# Mutating a minibinder against flagellar FliJ

The target is the flagellar protein FliJ from Spirochaetota.

Target sequence: MKKFKFRLQALLDIREAKEKEVQNELSRVVALQNRERAVQEEYRGRLAEQRGKYAERLRGGGFAPSDIMMYERYIEFAHRVIERQQEKIEAMEPEIKKVRERLVEAARERRVVEKLKEKKWNEYLYELNRETARENDDMNQKLYGRQLRSLTEGAVL

Starting binder sequence: MSLEEMIEEMTERFEEIQEEVEDDPELAEDARDFFEPLVRDLRSGDGDPENMWDLFEPMMDLLEGAA

The predicted pose of the binder on its target:
């Protein structure tokens, strides 16, 4: 009996390795974008903290006009930093989209070879079942012939 | 801490930030537009030093993170 051998296994291995490489690249660029989102949330948290402190001080009546002006400068700047961060996050989307498209293509290329392997495997199983059925039929005819001889002439093993 | 000691410490921190943002003209301008009026107002007595100190460090931290 012949063992199954897929003649394009090296190509399949190359395409699986390529797909994994692109998947790892996608994970890296998404992780970079998520770090920038976390920085943005830190800026929002700092802004919210200062807004809370300002509100408490206003209720206490402790602000001079100069203090109010400095607080307003901080608020204006914090909003600009958050907006710049949003633009930075959005600027990463075209690269992420390109890598995602490359992953879809790499997966498609791997799947083509994988489907061919499935087809060759099914063909091998079909031929194996045919050979096994013929061998079983030949063996049964030999055994029946020995048993028939044994019942009429002598012992059978 | 005296007012002059506070201003001196603020100035040292501001100069560090200016070096960090020197390649970004917009951030460098934002830092100056915040720092220069703050020191002027502290020296002239127009602001509460504790309030301005509490705002200065968060501002410098935002500038540093944005650089």
């Amino acid at each position: 009996m012949k063992k199954f051998k897929f003649r394009l296994q090296a190509l399949l291995d190359i395409r699986e390795a390529k797909e994994k490489e692109v998947q790892n690249e996608l994970s890296r660029v998404v992780a970079l974008q998520n770090r920038e989102r976390a920085v943005q949330e830190e800026y929002r948290g700092r802004l919210a903290e200062q807004r809370g402190k300002y509100a408490e001080r206003l209720r206490g009546g402790g602000f001079a006009p100069s203090d109010i002006m400095m607080y307003e400068r901080y608020i204006e700047f914090a909003h600009r930093v958050i907006e710049r961060q949003q633009e930075k996050i959005e600027a990463m989307e075209p690269e992420i989209k390109k890598v995602r498209e490359r992953l879809v293509e790499a997966a498609r290329e791997r799947r083509v070879v994988e489907k061919l392997k499935e087809k060759k495997w099914n063909e091998y199983l079909y031929e194996l079942n045919r050979e096994t059925a013929r061998e079983n039929d030949d063996m049964n005819q030999k055994l029946y012939g020995r048993q028939l001889r044994s019942l009429t002439e002598g012992a059978v093993l | 801490m005296s007012l002059e000691e506070m201003i001196e410490e603020m100035t040292e921190r501001f100069e560090e930030i200016q070096e960090e943002v020197e390649d970004d003209p917009e951030l460098a301008e934002d830092a100056r537009d915040f720092f220069e009026p703050l020191v002027r107002d502290l020296r002239s007595g127009d602001g509460d030093p504790e309030n301005m100190w509490d705002l200065f460090e968060p501002m410098m931290d935002l500038l540093e993170g944005a650089a």

All structures and effects on binding described here are computational predictions, not measurements.

## Trial 1: L27E

The starting design serves as the current lead. Its L27, in helix 2, packs against target F77 and R84. Replacing it with glutamate is predicted to underperform the lead by a wide margin.

E27 forms a salt bridge with target R84 but leaves F77. Binder E26 and D30 also pair with R84, while D24 loses its bridge there. Crowding acids around one arginine apparently does not repay the loss of a nonpolar contact.

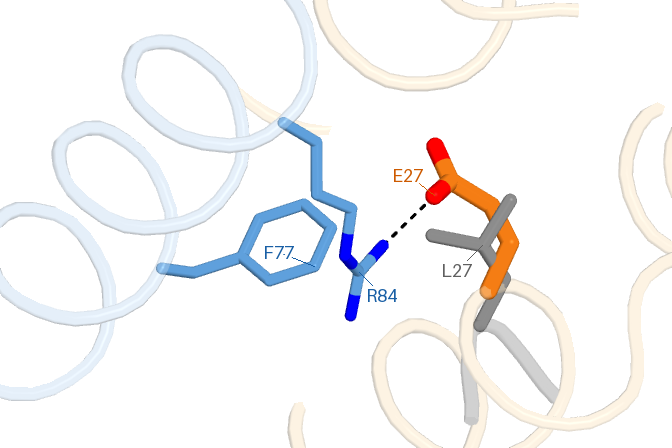
L27E beside target F77 and R84, with the old side chain in gray, the new one in orange and target residues in blue. In every panel, a dashed line is a polar contact in that particular model; the text counts only contacts that most of the models share.

## Trial 2: D30W/L62F/A66G

Binder D30, in helix 2, rests on target F77 and forms a salt bridge with R80. In helix 3, L62 sits among target Y43, Y74, F77 and A78, while A66 touches V81 and hydrogen-bonds through its backbone to Y43. With D30W/L62F/A66G, the binder is expected to bind far less avidly.

No reliable bound arrangement emerges. The larger rings may crowd the interface and glycine may loosen the helix end, but their effects cannot be separated.

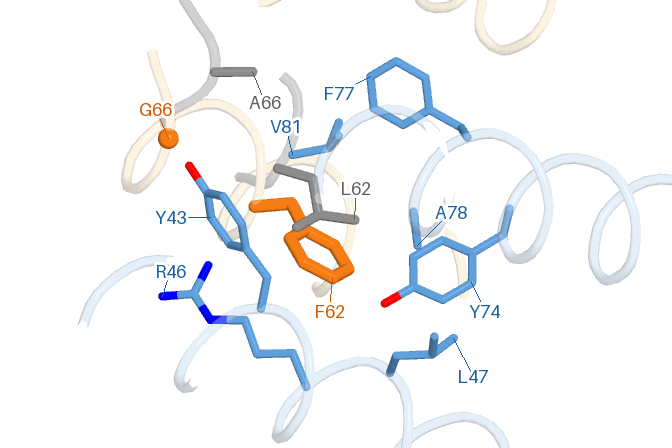
L62F and A66G near target Y43, Y74, F77, A78 and V81.

## Trial 3: L55K

Binder L55, in helix 3, nestles against target M70, Y71 and Y74. Carrying L55K, the modelled complex appears much less stable than the current lead.

The binder's position becomes too uncertain to assign contacts. Lysine probably suits this site poorly because burying its charge among methionine and aromatic side chains is costly.

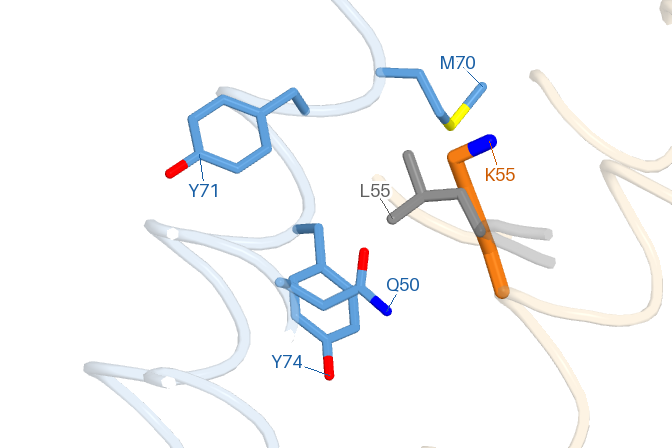
L55K with target Q50, M70, Y71 and Y74.

## Trial 4: A66L

This mutation enlarges binder A66, the residue near the end of helix 3 that contacts target Y43 and V81. Versus the current lead, A66L is predicted to bind far worse.

Leucine still touches V81, but the backbone hydrogen bond to Y43 disappears, and binder L27 slips off target R84. The extra bulk may push the helix end out of place.

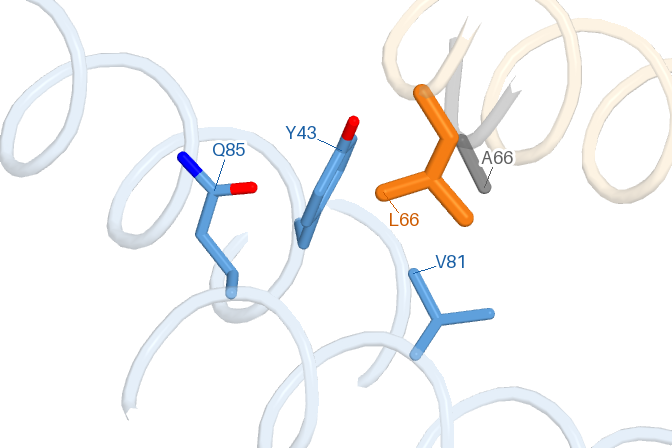
A66L with target Y43, V81 and Q85.

## Trial 5: L62V

Here binder L62, which lies against target Y43, Y74, F77 and A78, becomes a shorter, branched residue. With L62V, the binder ranks below the current lead in predicted binding.

Valine keeps Y43 and F77 and picks up V81, but gives up Y74 and A78. Binder A66 also loses its contact with V81. With one carbon fewer, valine may leave this hydrophobic site underfilled.

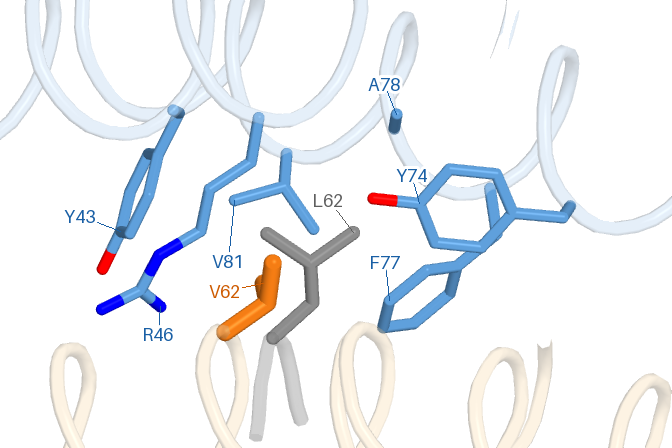
L62V among target Y43, Y74, F77, A78 and V81.

## Trial 6: F34Y

Binder F34, in helix 2, leans on target M70. Adding a hydroxyl through F34Y gives a binder predicted to be looser than the current lead.

Tyrosine reaches target R73 and Y74 as well as M70. However, binder L55 loses its packing on Y74, and D41 its hydrogen bond to target S66. The enlarged side chain may gain its contacts by disturbing its neighbors.

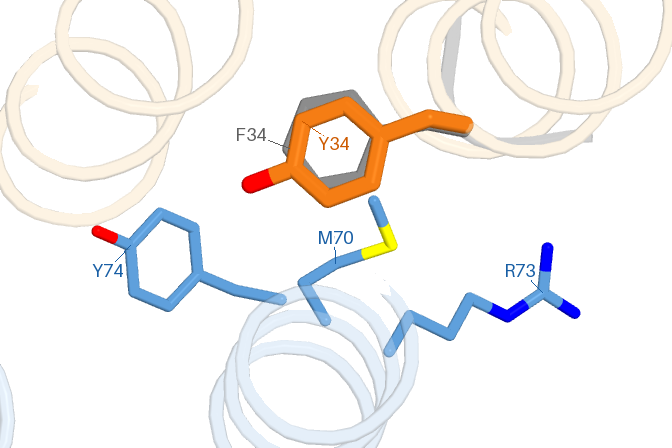
F34Y with target M70, R73 and Y74.

## Trial 7: G47T/N51W/L55W

Binder G47, in a loop, only grazes target S66 and D67. N51, in helix 3, hydrogen-bonds to target R57 and D67, and L55 occupies the patch formed by M70, Y71 and Y74. Together, the mutations are predicted to fall far short of the current lead.

The model finds no convincing placement for the binder. Tryptophans a helical turn apart could be too bulky, and the polar bonds of N51 are at risk, but no single mutation can be blamed.

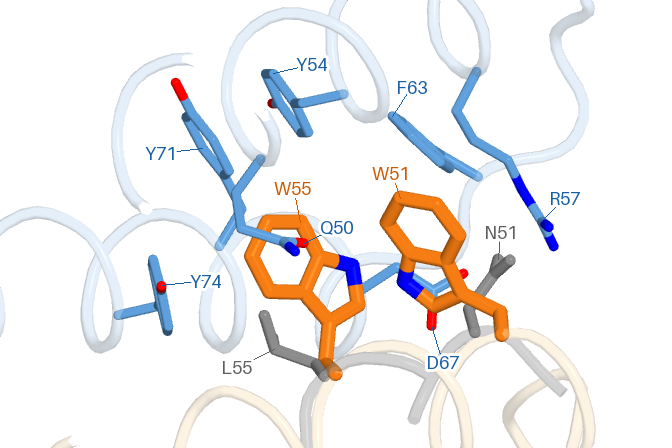
L55W and N51W near target R57, D67, Y71 and Y74.

## Trial 8: E26A/D33Q/L55F

In helix 2, binder E26 brushes target R80, and D33 has a backbone hydrogen bond with target R73. L55 again starts against target M70, Y71 and Y74. With E26A/D33Q/L55F, predicted binding is much less avid.

How the binder sits is left unresolved. Phenylalanine may fit worse than leucine, or removing acids near the target's arginines may weaken the attraction. This trial cannot distinguish the two.

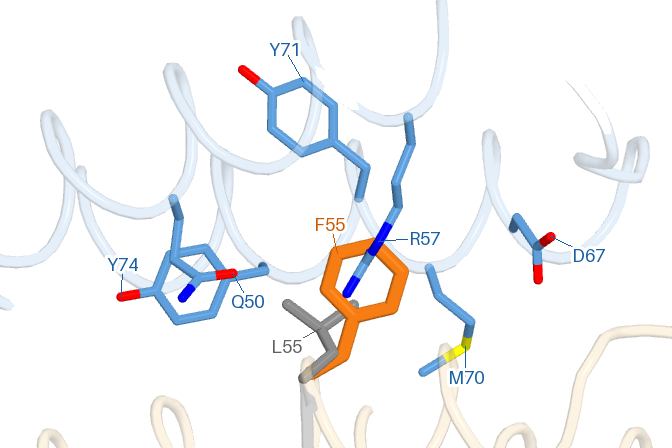
L55F with target D67, M70, Y71 and Y74.

## Trial 9: F34W

Binder F34, whose packing partner is target M70, now becomes tryptophan. The resulting complex is computed to be less stable than the current lead.

Tryptophan hydrogen-bonds to the backbone of M70 and packs on M70 and R73, while binder L27 loses touch with target R84. Both tyrosine and tryptophan add contacts here yet fare worse, suggesting that a larger, more polar ring shifts the packing unfavorably.

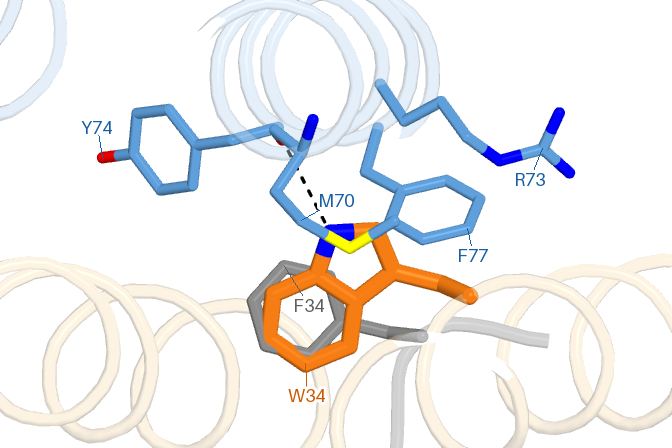
F34W with target M70, R73, Y74 and F77.

## Trial 10: L62I

This mutation keeps the size of binder L62 but moves its branch point, at the site lined by target Y43, Y74, F77 and A78. Versus the current lead, L62I is predicted to bind better, and it becomes the new lead.

Isoleucine touches Y43, F77 and V81, the same partners as valine, so contacts alone do not explain their opposite outcomes. Its additional carbon may fill the space more snugly. Helix 2 also adjusts: binder A31 meets target F77, and E26 and D30 engage R84 in place of D24 and L27.

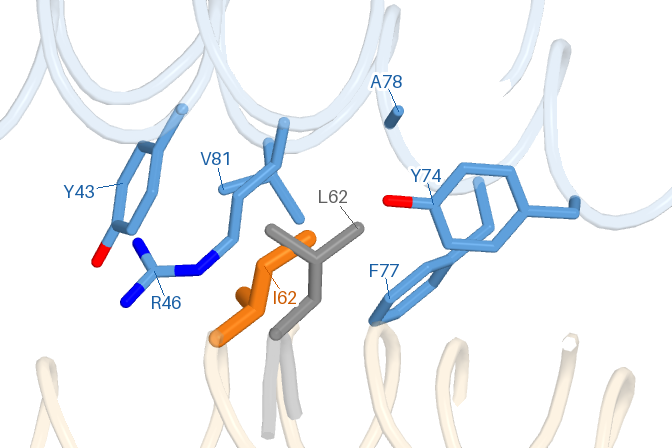
L62I among target Y43, Y74, F77, A78 and V81.

## Trial 11: D61E

In the current lead, binder D61 in helix 3 packs against target R46 and forms a salt bridge with it. With D61E, the binder is expected to rank alongside the lead, which is retained.

Glutamate preserves both interactions. The flexible arginine can probably accommodate either length of acid.

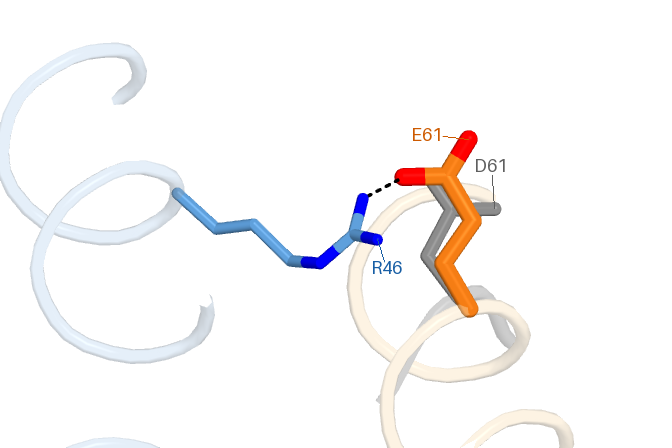
D61E beside target R46.

## Trial 12: E26D

Binder E26, in helix 2, now lies against target R84. Shortening it to aspartate leaves predicted binding on par with the current lead, and the mutation is not kept.

D26 still touches R84 and carries the same charge, so exact reach seems unimportant here.

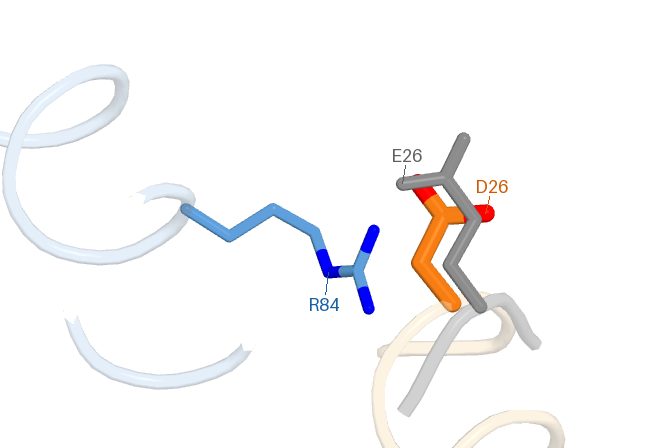
E26D beside target R84.

## Trial 13: P58L

Binder P58, within helix 3, packs on target Q50 and Y74. P58L is predicted to roughly match the current lead, which stays unchanged.

Leucine keeps both partners. Around target S66, a hydrogen bond from binder D41 replaces backbone bonds involving D46 and G47. Either nonpolar residue seems adequate at position 58, although proline usually strains a helix.

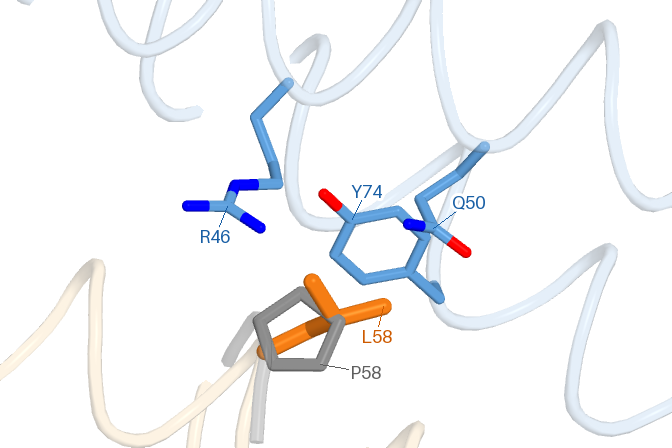
P58L with target R46, Q50 and Y74.

## Trial 14: D61F

This mutation puts an aromatic ring in place of binder D61, the salt-bridge partner of target R46. With D61F, the binder is expected to hold the target far less avidly.

Phenylalanine packs on target E42, Y43 and R46, but the salt bridge is gone, and binder A31 withdraws from target F77. Since glutamate is tolerated, negative charge probably matters more here than added surface.

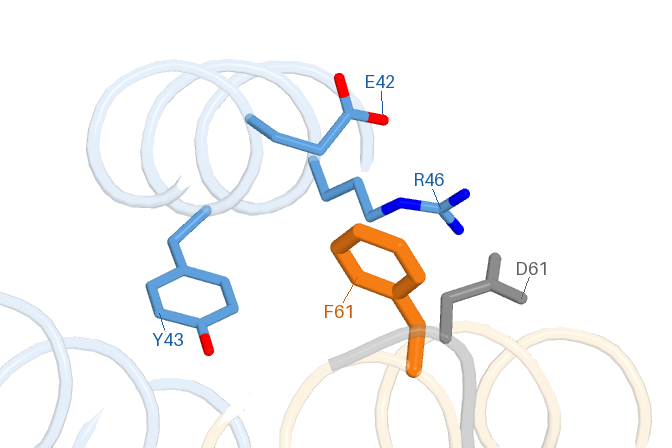
D61F with target E42, Y43 and R46.

## Trial 15: D30A/G47S/G65R

In the current lead, binder D30 touches target F77 and forms salt bridges with R80 and R84. Loop residue G47 has a backbone hydrogen bond with target S66, and G65 in helix 3 has no consistent partner. Carrying D30A/G47S/G65R, the modelled complex appears more stable, and all three mutations pass into the new lead.

A30 packs on target F77 and R80, S47 hydrogen-bonds to target D67, and R65 pairs with target E42 while lying against Y43. Binder D24 regains its bridge to R84, though L27 and A31 leave F77. The new polar bonds could help, as could the greater helix preference of alanine and arginine, but the credit belongs to the set.

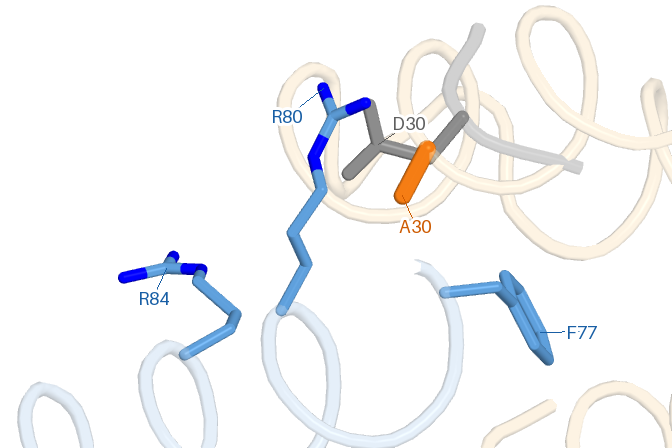
D30A with target F77, R80 and R84.

## Trial 16: M59F

Binder M59, in helix 3, contacts target F77 in the current lead. Versus that lead, M59F is predicted to bind better, and it is kept.

Phenylalanine packs against both target Y74 and F77. Binder I62 now reaches Y74 too, and the backbone of A66 hydrogen-bonds to target Y43 and R84. A rigid ring plausibly fits this aromatic surface better than flexible methionine.

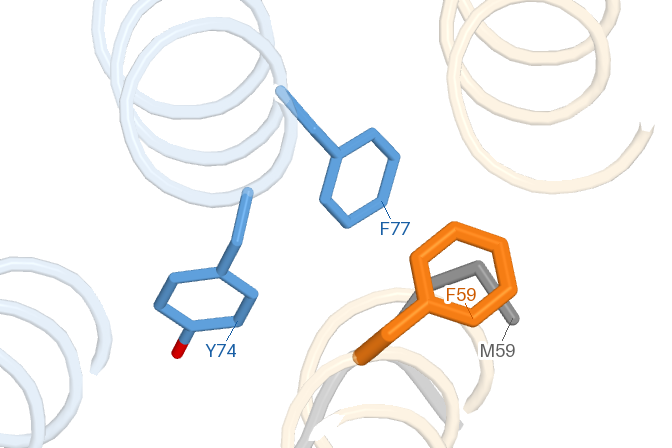
M59F with target Y74 and F77.

## The resulting design

The best design overall carries D30A/G47S/M59F/L62I/G65R and is predicted to bind far better than the starting binder.

Final binder sequence: MSLEEMIEEMTERFEEIQEEVEDDPELAEAARDFFEPLVRDLRSGDSDPENMWDLFEPFMDILERAA

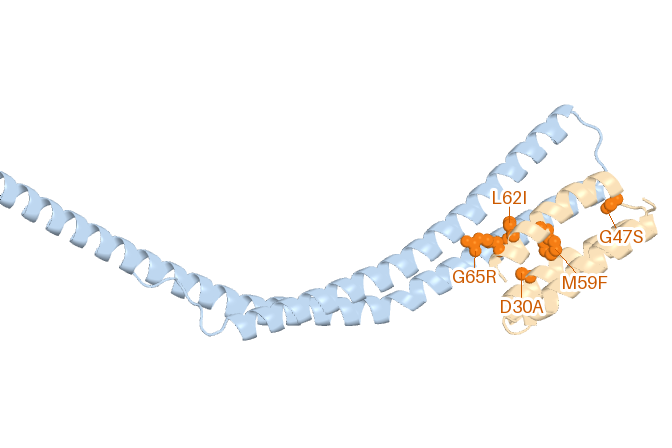
The final complex, with the target in pale blue, the binder in pale orange and side chains that differ from the start as orange spheres.

## What FliJ wants from a binder

The predictions favor well-fitted hydrophobic side chains along the target's helical surface of Y43, M70, Y71, Y74, F77 and V81. Binder helix 3 supplies most of them: leucine at 55, proline or leucine at 58, phenylalanine at 59 and isoleucine at 62. Helix 2 is best served by retaining L27 and F34, and the end of helix 3 by a small alanine at 66.

Around this core, the predictions favor complementary charge, particularly an acid at binder position 61 facing target R46. The final model also pairs binder D24, D33 and D54 with target R84, R80 and R57, respectively. Binder R65, opposite target E42, is supported only in combination with A30 and S47.

The changes to avoid, by these predictions, are glutamate at binder position 27, lysine at 55, larger rings at 34, phenylalanine at 61, valine at 62 and leucine at 66. Several of these make new contacts yet lower predicted binding, so a mutation is best judged by what it displaces as well as what it adds.